Engineer: The target is an acylphosphatase from Comamonadaceae: MDQRDETALQTRLVRVRGRVQGVGYRYACVQQARALGITGWVRNRADDSVEAMLQGNPIQLASMCQWMEHDVPAARVERIDVDEVRPPPPRLDRFEQRPSE

The starting binder is an antibody Fv: VH: EVQLVQSGAEVKKPGASVKVSCKASGYEFIVFPLHWVRQAPGQGLEWIGGIRPVTGTPKYRQKFQGRVTMTADTSTSTVYMELSSLRSEDTAVYYCAREDLDDEGLRFTNGFHVWGQGTLVTVSS VL: DVQVTQSPSSLSASVGDRVTITCRSSQSTRSIYNRYLLSWYLHKPGKAPQLLIYEADSRASGVPDRFSGSGSGTDFTLTISSLQPEDFATYYCMQYYRGPNTFGQGTKVEIK

Backbone model:
């Protein structure tokens, strides 16, 4: 386990646009995030985007963001925005889909 | 120290298969993508495919689709590339390479900084 | 699939020369960090390739500052500001596009 000071855990809010709803994007995100050890959530938004909150160490989050950009089956990502969340929200203990908003 | 150590040279006949290993050490194996690149004699570098060890999910250049299989064994930190239905034009040095992070360690760059030593595969009648 | 063409295919140069190599691809992409996914490698016989430049213009760790990358869109350039004896090698660009990575055909830099 990689032990670092207050930079060992980050939270990123991700918004993904393109052909990303109705293609299994959220399900794929749950499987990938759990495999990487990332906690947080993913949901559809009314503007046809997918939104995710990702908690993990910087290397885990780098891996997840690259995968979300390039490697989600059946999706065509046209734009992805990534922001670090400060102050970080409460730490979650798993990664789940949340209701659409 | 980050290292990739590959299996030794192979001599194969046309129609056979070869399986090359790439053992990783010195870093968190499951979170770094690994790639395979080859160079045939007198030719340039050719990307074959890559794999995300965390899920064992591969991607392949279309030319190799159906003949190449990449797998990852997280218990031994080893990636394998198997190439089937070998032809003489598959004679090459095969490299594994690790995709690297930027200088600040915050994003993957699609640049391959760490390479294995290479494995010569010779396909001859 | 992306087509990636380097220019020239080979060149002869002397120590101290400024060398430029170009890479043109039929498609390119920017990452979410607004970086071109184009990298440059040096390759000598019997050795593994060595990363020089990532994301079109970022020098990899340990690479001398005589190496620089530039370009945008589908047209990219590697520059060696003052060629050294150890720089005689074959140089490759690599372009990521929608899954696969594609190397250019290579540029061989030979001693005059």

How does it sit?

Analyst: Every structure and outcome here is computed, and none is a laboratory measurement. Numbering is sequential along each chain; binder residues carry VH or VL, and all others are the target's.

The Fv lies mainly against the target's helices. VH V31, VH F32 and VH L101 gather around I59, VH F108 rests on A62, S63 and Q66, and VH V54 meets A35 and L36. VH R52 lies against W67 and, like VH E99, hydrogen-bonds to Q66. VH R52 and VH K59 form salt bridges with D71. VL I32 touches E69 and I80, with a backbone hydrogen bond to E69, while VL Y96 leans on H70 and hydrogen-bonds to it.

Engineer: The first round is VH R52I + VL I32F. Is the predicted effect on affinity positive, negative or null?

Analyst: Strongly negative. The variant has no reliable placement on the target. Isoleucine cannot replace arginine's bonds to Q66 and D71, and phenylalanine may crowd E69 and I80, but their effects cannot be separated here.

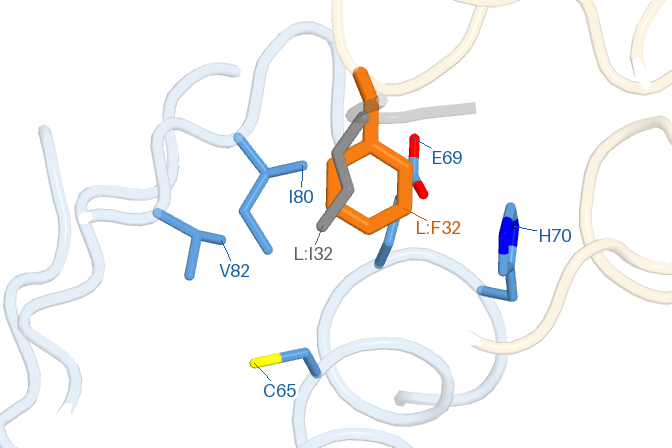
VL I32F near target E69, H70 and I80, with the old side chain gray, the new one orange and target residues blue. These views use one predicted model apiece and draw its polar contacts as dashes; the text goes by what most predictions agree on, which may be fewer bonds.

Engineer: Would VH F108N be preferred over the starting design?

Analyst: No, the start is predicted to bind far better, and the variant's position is uncertain. A small polar amide probably cannot replace the ring covering A62, S63 and Q66.

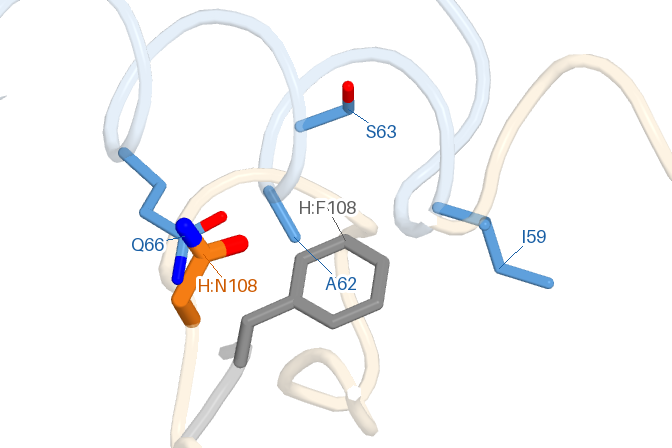
VH F108N laid onto the earlier pose, beside target A62, S63 and Q66.

Engineer: What is the expected outcome of VH V54P + VL S31N?

Analyst: Likely much impaired. Proline keeps A35 but loses L36, and VL N31 gives up serine's faint touch on E69. The Fv shifts, gaining hydrogen bonds to S63 and Q32 while losing those from VL I32 to E69 and VL Y96 to H70. Either edit could be responsible.

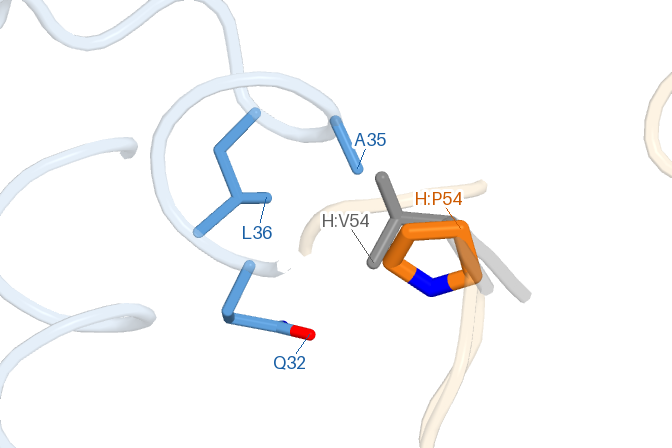
VH V54P beside target Q32, A35 and L36.

Engineer: Does VH R52I + VH F108S improve, impair or maintain predicted binding?

Analyst: It impairs it severely, leaving no dependable arrangement. The charge paired with D71 and the ring against the helix disappear together, and both losses plausibly matter.

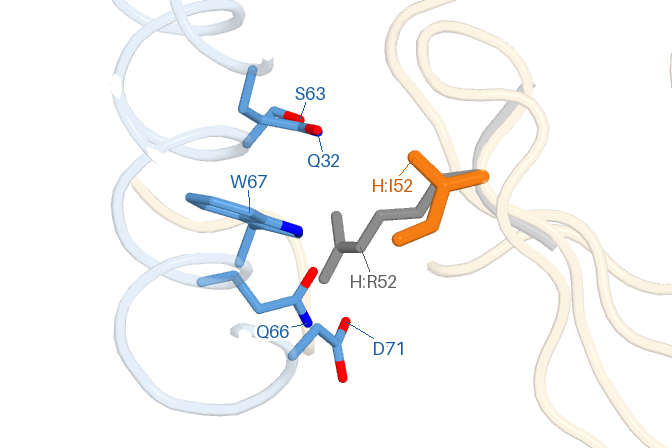
VH R52I laid onto the earlier pose, near target Q66, W67 and D71.

Engineer: Which way does VH F108Y move modelled affinity?

Analyst: Sharply down, with no trustworthy pose. Tyrosine only adds a hydroxyl, so the site by A62, S63 and Q66 may lack room or a polar partner for it.

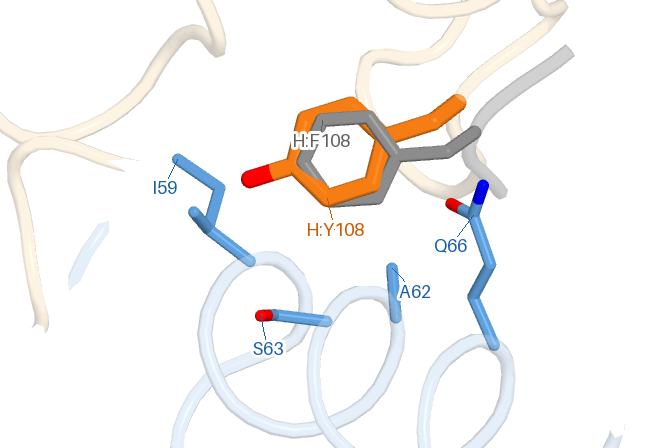
VH F108Y beside target I59, A62, S63 and Q66.

Engineer: Would VH D103V + VL Y33S be preferred over the start?

Analyst: Yes, it is predicted to bind better and becomes the current lead. VL Y33 only grazes R12 and C65, whereas serine hydrogen-bonds to E69 through both backbone and side chain. VL I32 loses its backbone bond to E69 but reaches V77 and E78, and VL R98 meets R76. The smaller residue may let CDR-L1 settle against the target's strand. VH position 103 has no steady contact before or after, though its contribution cannot be excluded.

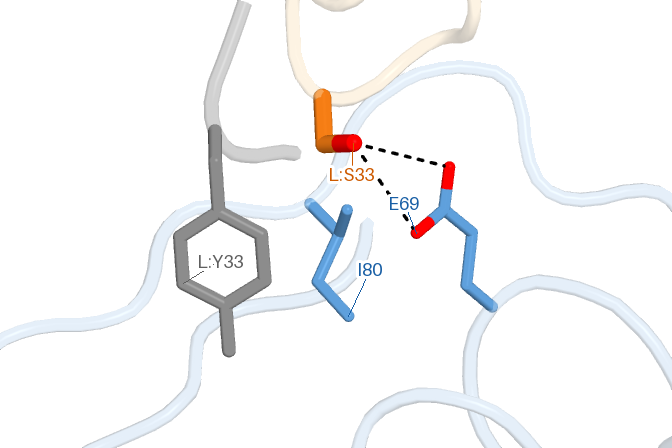
VL Y33S near target E69 and I80, with the old binder laid onto the new pose.

Engineer: What is expected of VL S31N relative to this new lead?

Analyst: Likely much weaker binding. Both side chains merely brush E69, but VL S33 loses a hydrogen bond to it, VL I32 leaves V77, and VL Y96 loses its packing against H70. The larger amide seems to disturb its neighbours.

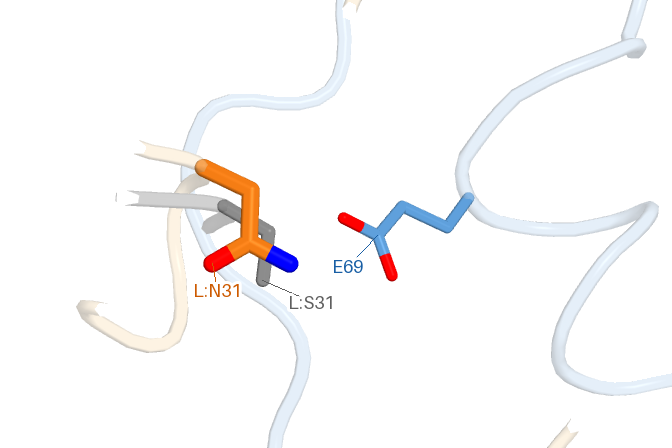
VL S31N beside target E69.

Engineer: And your estimate for VL I32L: improved, impaired or maintained?

Analyst: Greatly impaired, in the prediction. Leucine keeps isoleucine's partners and adds R79 and a backbone bond to E69, while VL Y97 replaces VL Y96 against H70. However, a VL S33 hydrogen bond to E69 goes, as does the packing of VL R98 against R76. Leucine's different branching may fit only at its neighbours' expense.

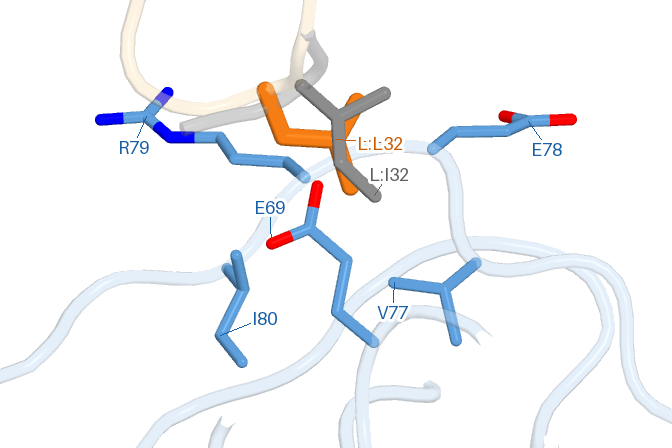
VL I32L among target E69, V77, E78, R79 and I80.

Engineer: Is the computed effect of VH R107M positive, negative or null?

Analyst: Strongly negative. A glancing contact with A62 becomes equally faint ones with C65 and E69, which explains little. Despite gains elsewhere at S63 and R79, a VL S33 bond to E69 and a salt bridge from VL R98 to E78 are lost, so the cost may be indirect.

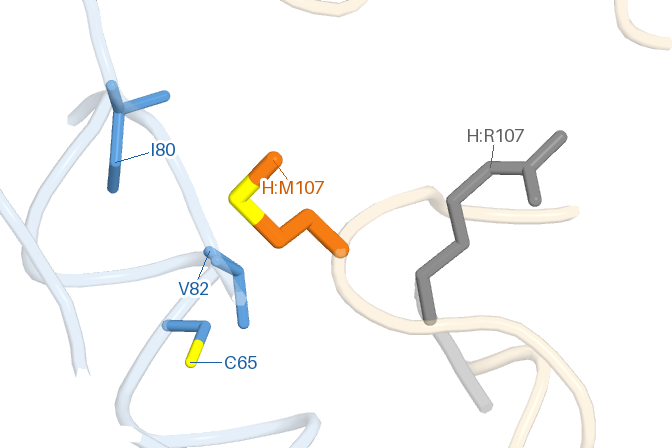
VH R107M near target C65, I80 and V82, with the old binder laid onto the new pose.

Engineer: Would VH K59E + VH R107F engage the target better than the current lead?

Analyst: No, the lead is predicted to bind far better, and the variant finds no convincing position. Glutamate puts a negative charge where lysine pairs with D71, probably causing repulsion, although replacing VH R107 near A62 could also hurt.

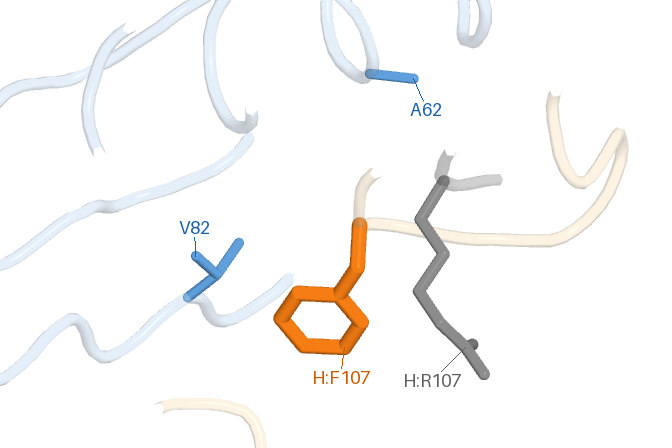
VH R107F laid onto the earlier pose, near target A62 and V82.

Engineer: What outcome is expected for VH R52L + VH L106W?

Analyst: Likely far worse than the lead, with no reliable complex to inspect. Leucine cannot reproduce arginine's polar bonds to Q66 and D71. Bulky tryptophan might also upset the backbone hydrogen bond from VH L106 to R12.

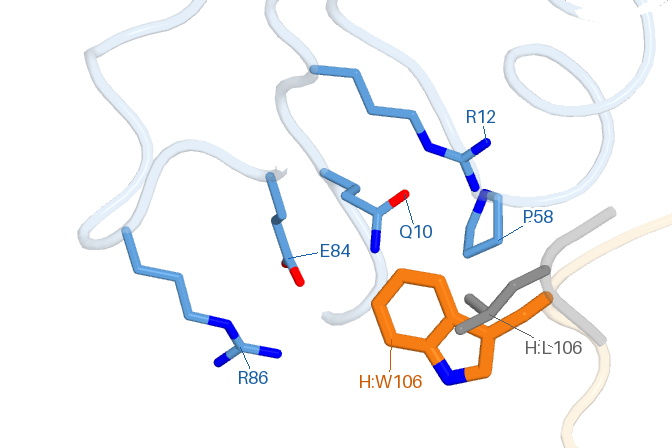
VH L106W laid onto the earlier pose, near target Q10, R12 and P58.

Engineer: Does VH V31W + VH L106K improve, impair or maintain binding?

Analyst: It is predicted to impair it heavily. Tryptophan extends from I59 to L36 and Q60, while lysine loses the backbone bond to R12 and just skims V82. The Fv moves: VH L101 gains S63 and Q66, but VH F32 leaves I59 and VH F108 leaves A62 and S63. The new packing apparently cannot repay those losses.

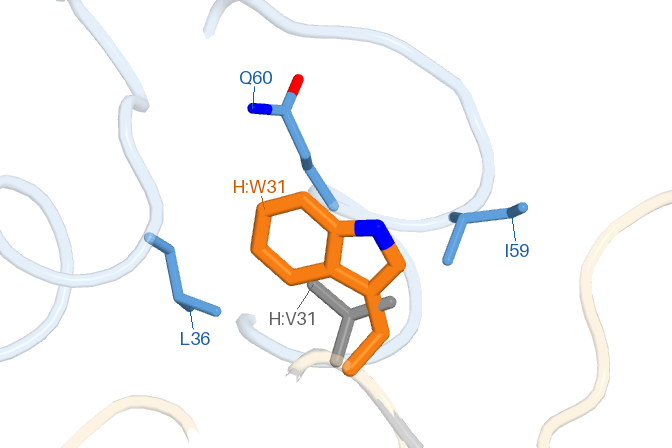
VH V31W beside target L36, I59 and Q60.

Engineer: What sign does the predicted effect of VH L101F take?

Analyst: Negative. The ring keeps I59 and adds A62, and VL gains contacts with R79 and H70. Yet VH L106 loses its bond to R12, VL S33 a bond to E69, and VL I32 its contact with V77. Extra bulk may nudge the adjoining loops.

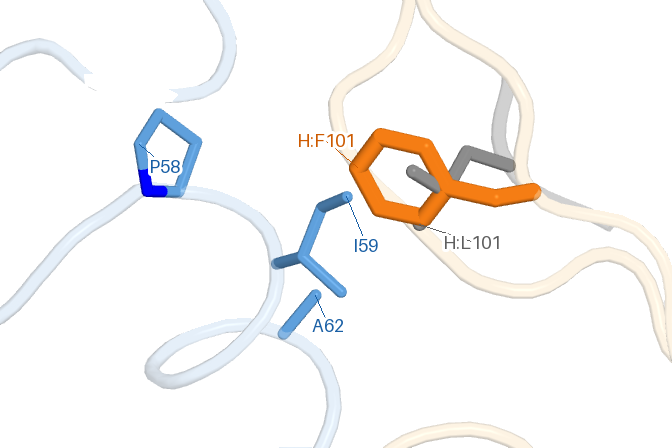
VH L101F beside target P58, I59 and A62.

Engineer: Would VH R52V be preferred over the current lead?

Analyst: No, predicted binding is far worse, and the placement is unresolved. This round isolates the arginine, suggesting that a short hydrocarbon lacks the reach and charge to engage Q66, W67 and D71.

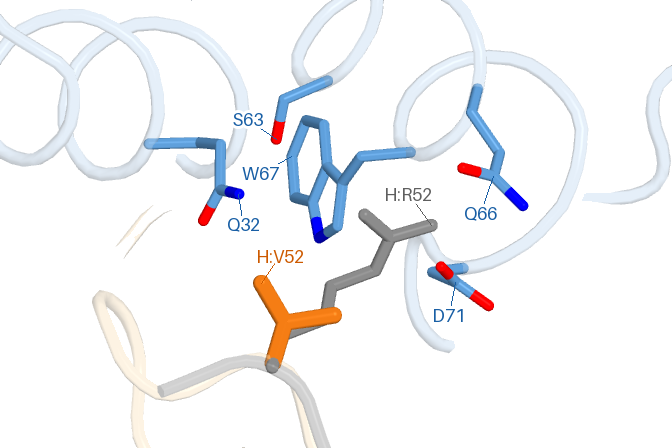
VH R52V near target Q66, W67 and D71.

Engineer: What is the expected result of VL I32V?

Analyst: Likely improved, and it becomes the current lead. Valine retains E69, V77 and E78 and exchanges I80 for R79. It keeps isoleucine's branching with one carbon fewer, which may fit more easily against the strand.

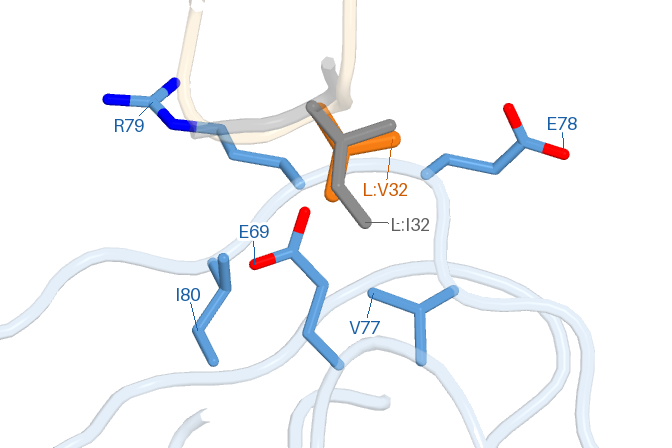
VL I32V among target E69, V77, E78, R79 and I80.

Engineer: Would you estimate that VH E99Q improves, impairs or maintains binding?

Analyst: A large impairment is predicted. Glutamate's hydrogen bond to Q66 dwindles to a marginal contact, and VL R98 no longer rests against R76. Glutamine is similar in size, so the charged carboxylate, a stronger hydrogen-bond acceptor, is probably what counts.

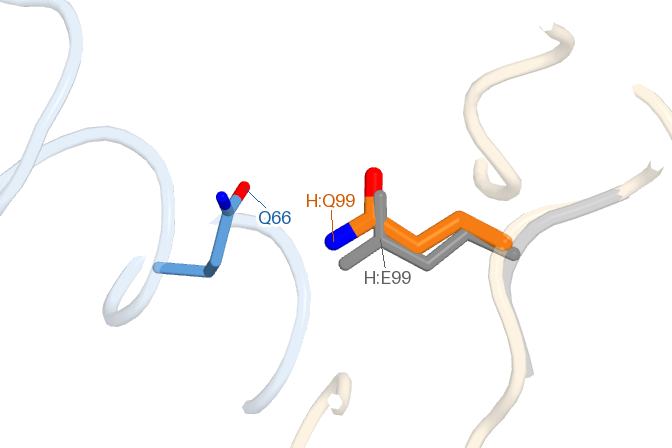
VH E99Q beside target Q66.

Engineer: Is VH F108I positive, negative or null for modelled affinity?

Analyst: Negative. Isoleucine still covers A62, S63 and Q66, but VL R35 loses a salt bridge with E69 and VL Y96 its packing against H70. A hydrophobic side chain seems enough to hold the pose, while the flat ring may seat it better.

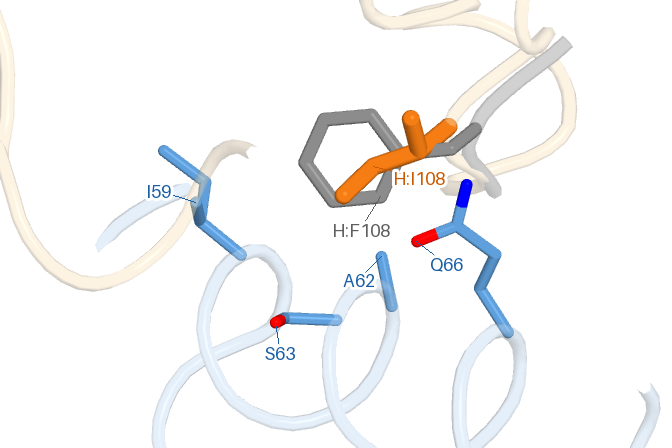
VH F108I beside target I59, A62, S63 and Q66.

Engineer: Would VL V32A be preferred over the current lead?

Analyst: Yes, it is predicted to bind better and takes the lead. Alanine keeps all of valine's partners, adds a backbone hydrogen bond to E69 and pairs backbone to backbone with I80. VL S31 now hydrogen-bonds to E69 too. Trimming the side chain plausibly lets the main chain approach more closely.

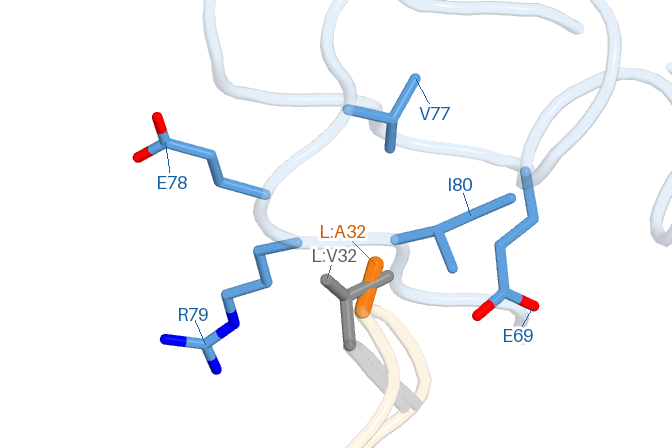
VL V32A among target E69, V77, E78, R79 and I80.

Engineer: Which design is best overall?

Analyst: The one carrying VH D103V + VL I32A + VL Y33S relative to the start. Its interface is confidently modelled, and it is predicted to bind far better than the starting Fv: VH: EVQLVQSGAEVKKPGASVKVSCKASGYEFIVFPLHWVRQAPGQGLEWIGGIRPVTGTPKYRQKFQGRVTMTADTSTSTVYMELSSLRSEDTAVYYCAREDLDVEGLRFTNGFHVWGQGTLVTVSS VL: DVQVTQSPSSLSASVGDRVTITCRSSQSTRSASNRYLLSWYLHKPGKAPQLLIYEADSRASGVPDRFSGSGSGTDFTLTISSLQPEDFATYYCMQYYRGPNTFGQGTKVEIK

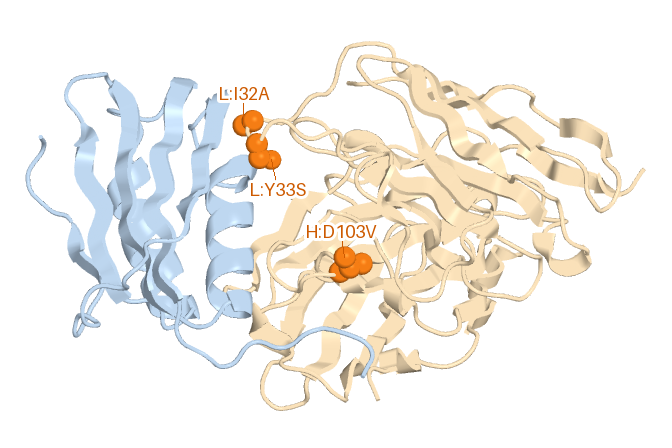
The whole final complex, with the target pale blue, the binder pale orange and side chains that differ from the start as orange spheres.

Engineer: So what does this target want from a binder?

Analyst: On the helical face, the predictions favor charged partners for Q66 and D71: arginine at VH 52, glutamate at VH 99 and probably lysine at VH 59, which changes only alongside another edit. They favor phenylalanine at VH 108 over A62, S63 and Q66. The best design also keeps VH V31, VH F32 and VH L101 as hydrophobic cover for I59, VH V54 against A35 and L36, and the backbone bond from VH L106 to R12.

Between E69 and the strand from V77 to I80, they favor small CDR-L1 residues: alanine at VL 32, flanked by serines that hydrogen-bond to E69. The benefit of VL S33, however, is never separated from that of VH V103.

They disfavor stripping the charges that face Q66 and D71, polar groups at VH 108, replacing VH R107, leucine at VL 32, and extra bulk at VL 31 or VH 101. A side chain that touches more of the target can still lower predicted affinity when its neighbours lose their hydrogen bonds.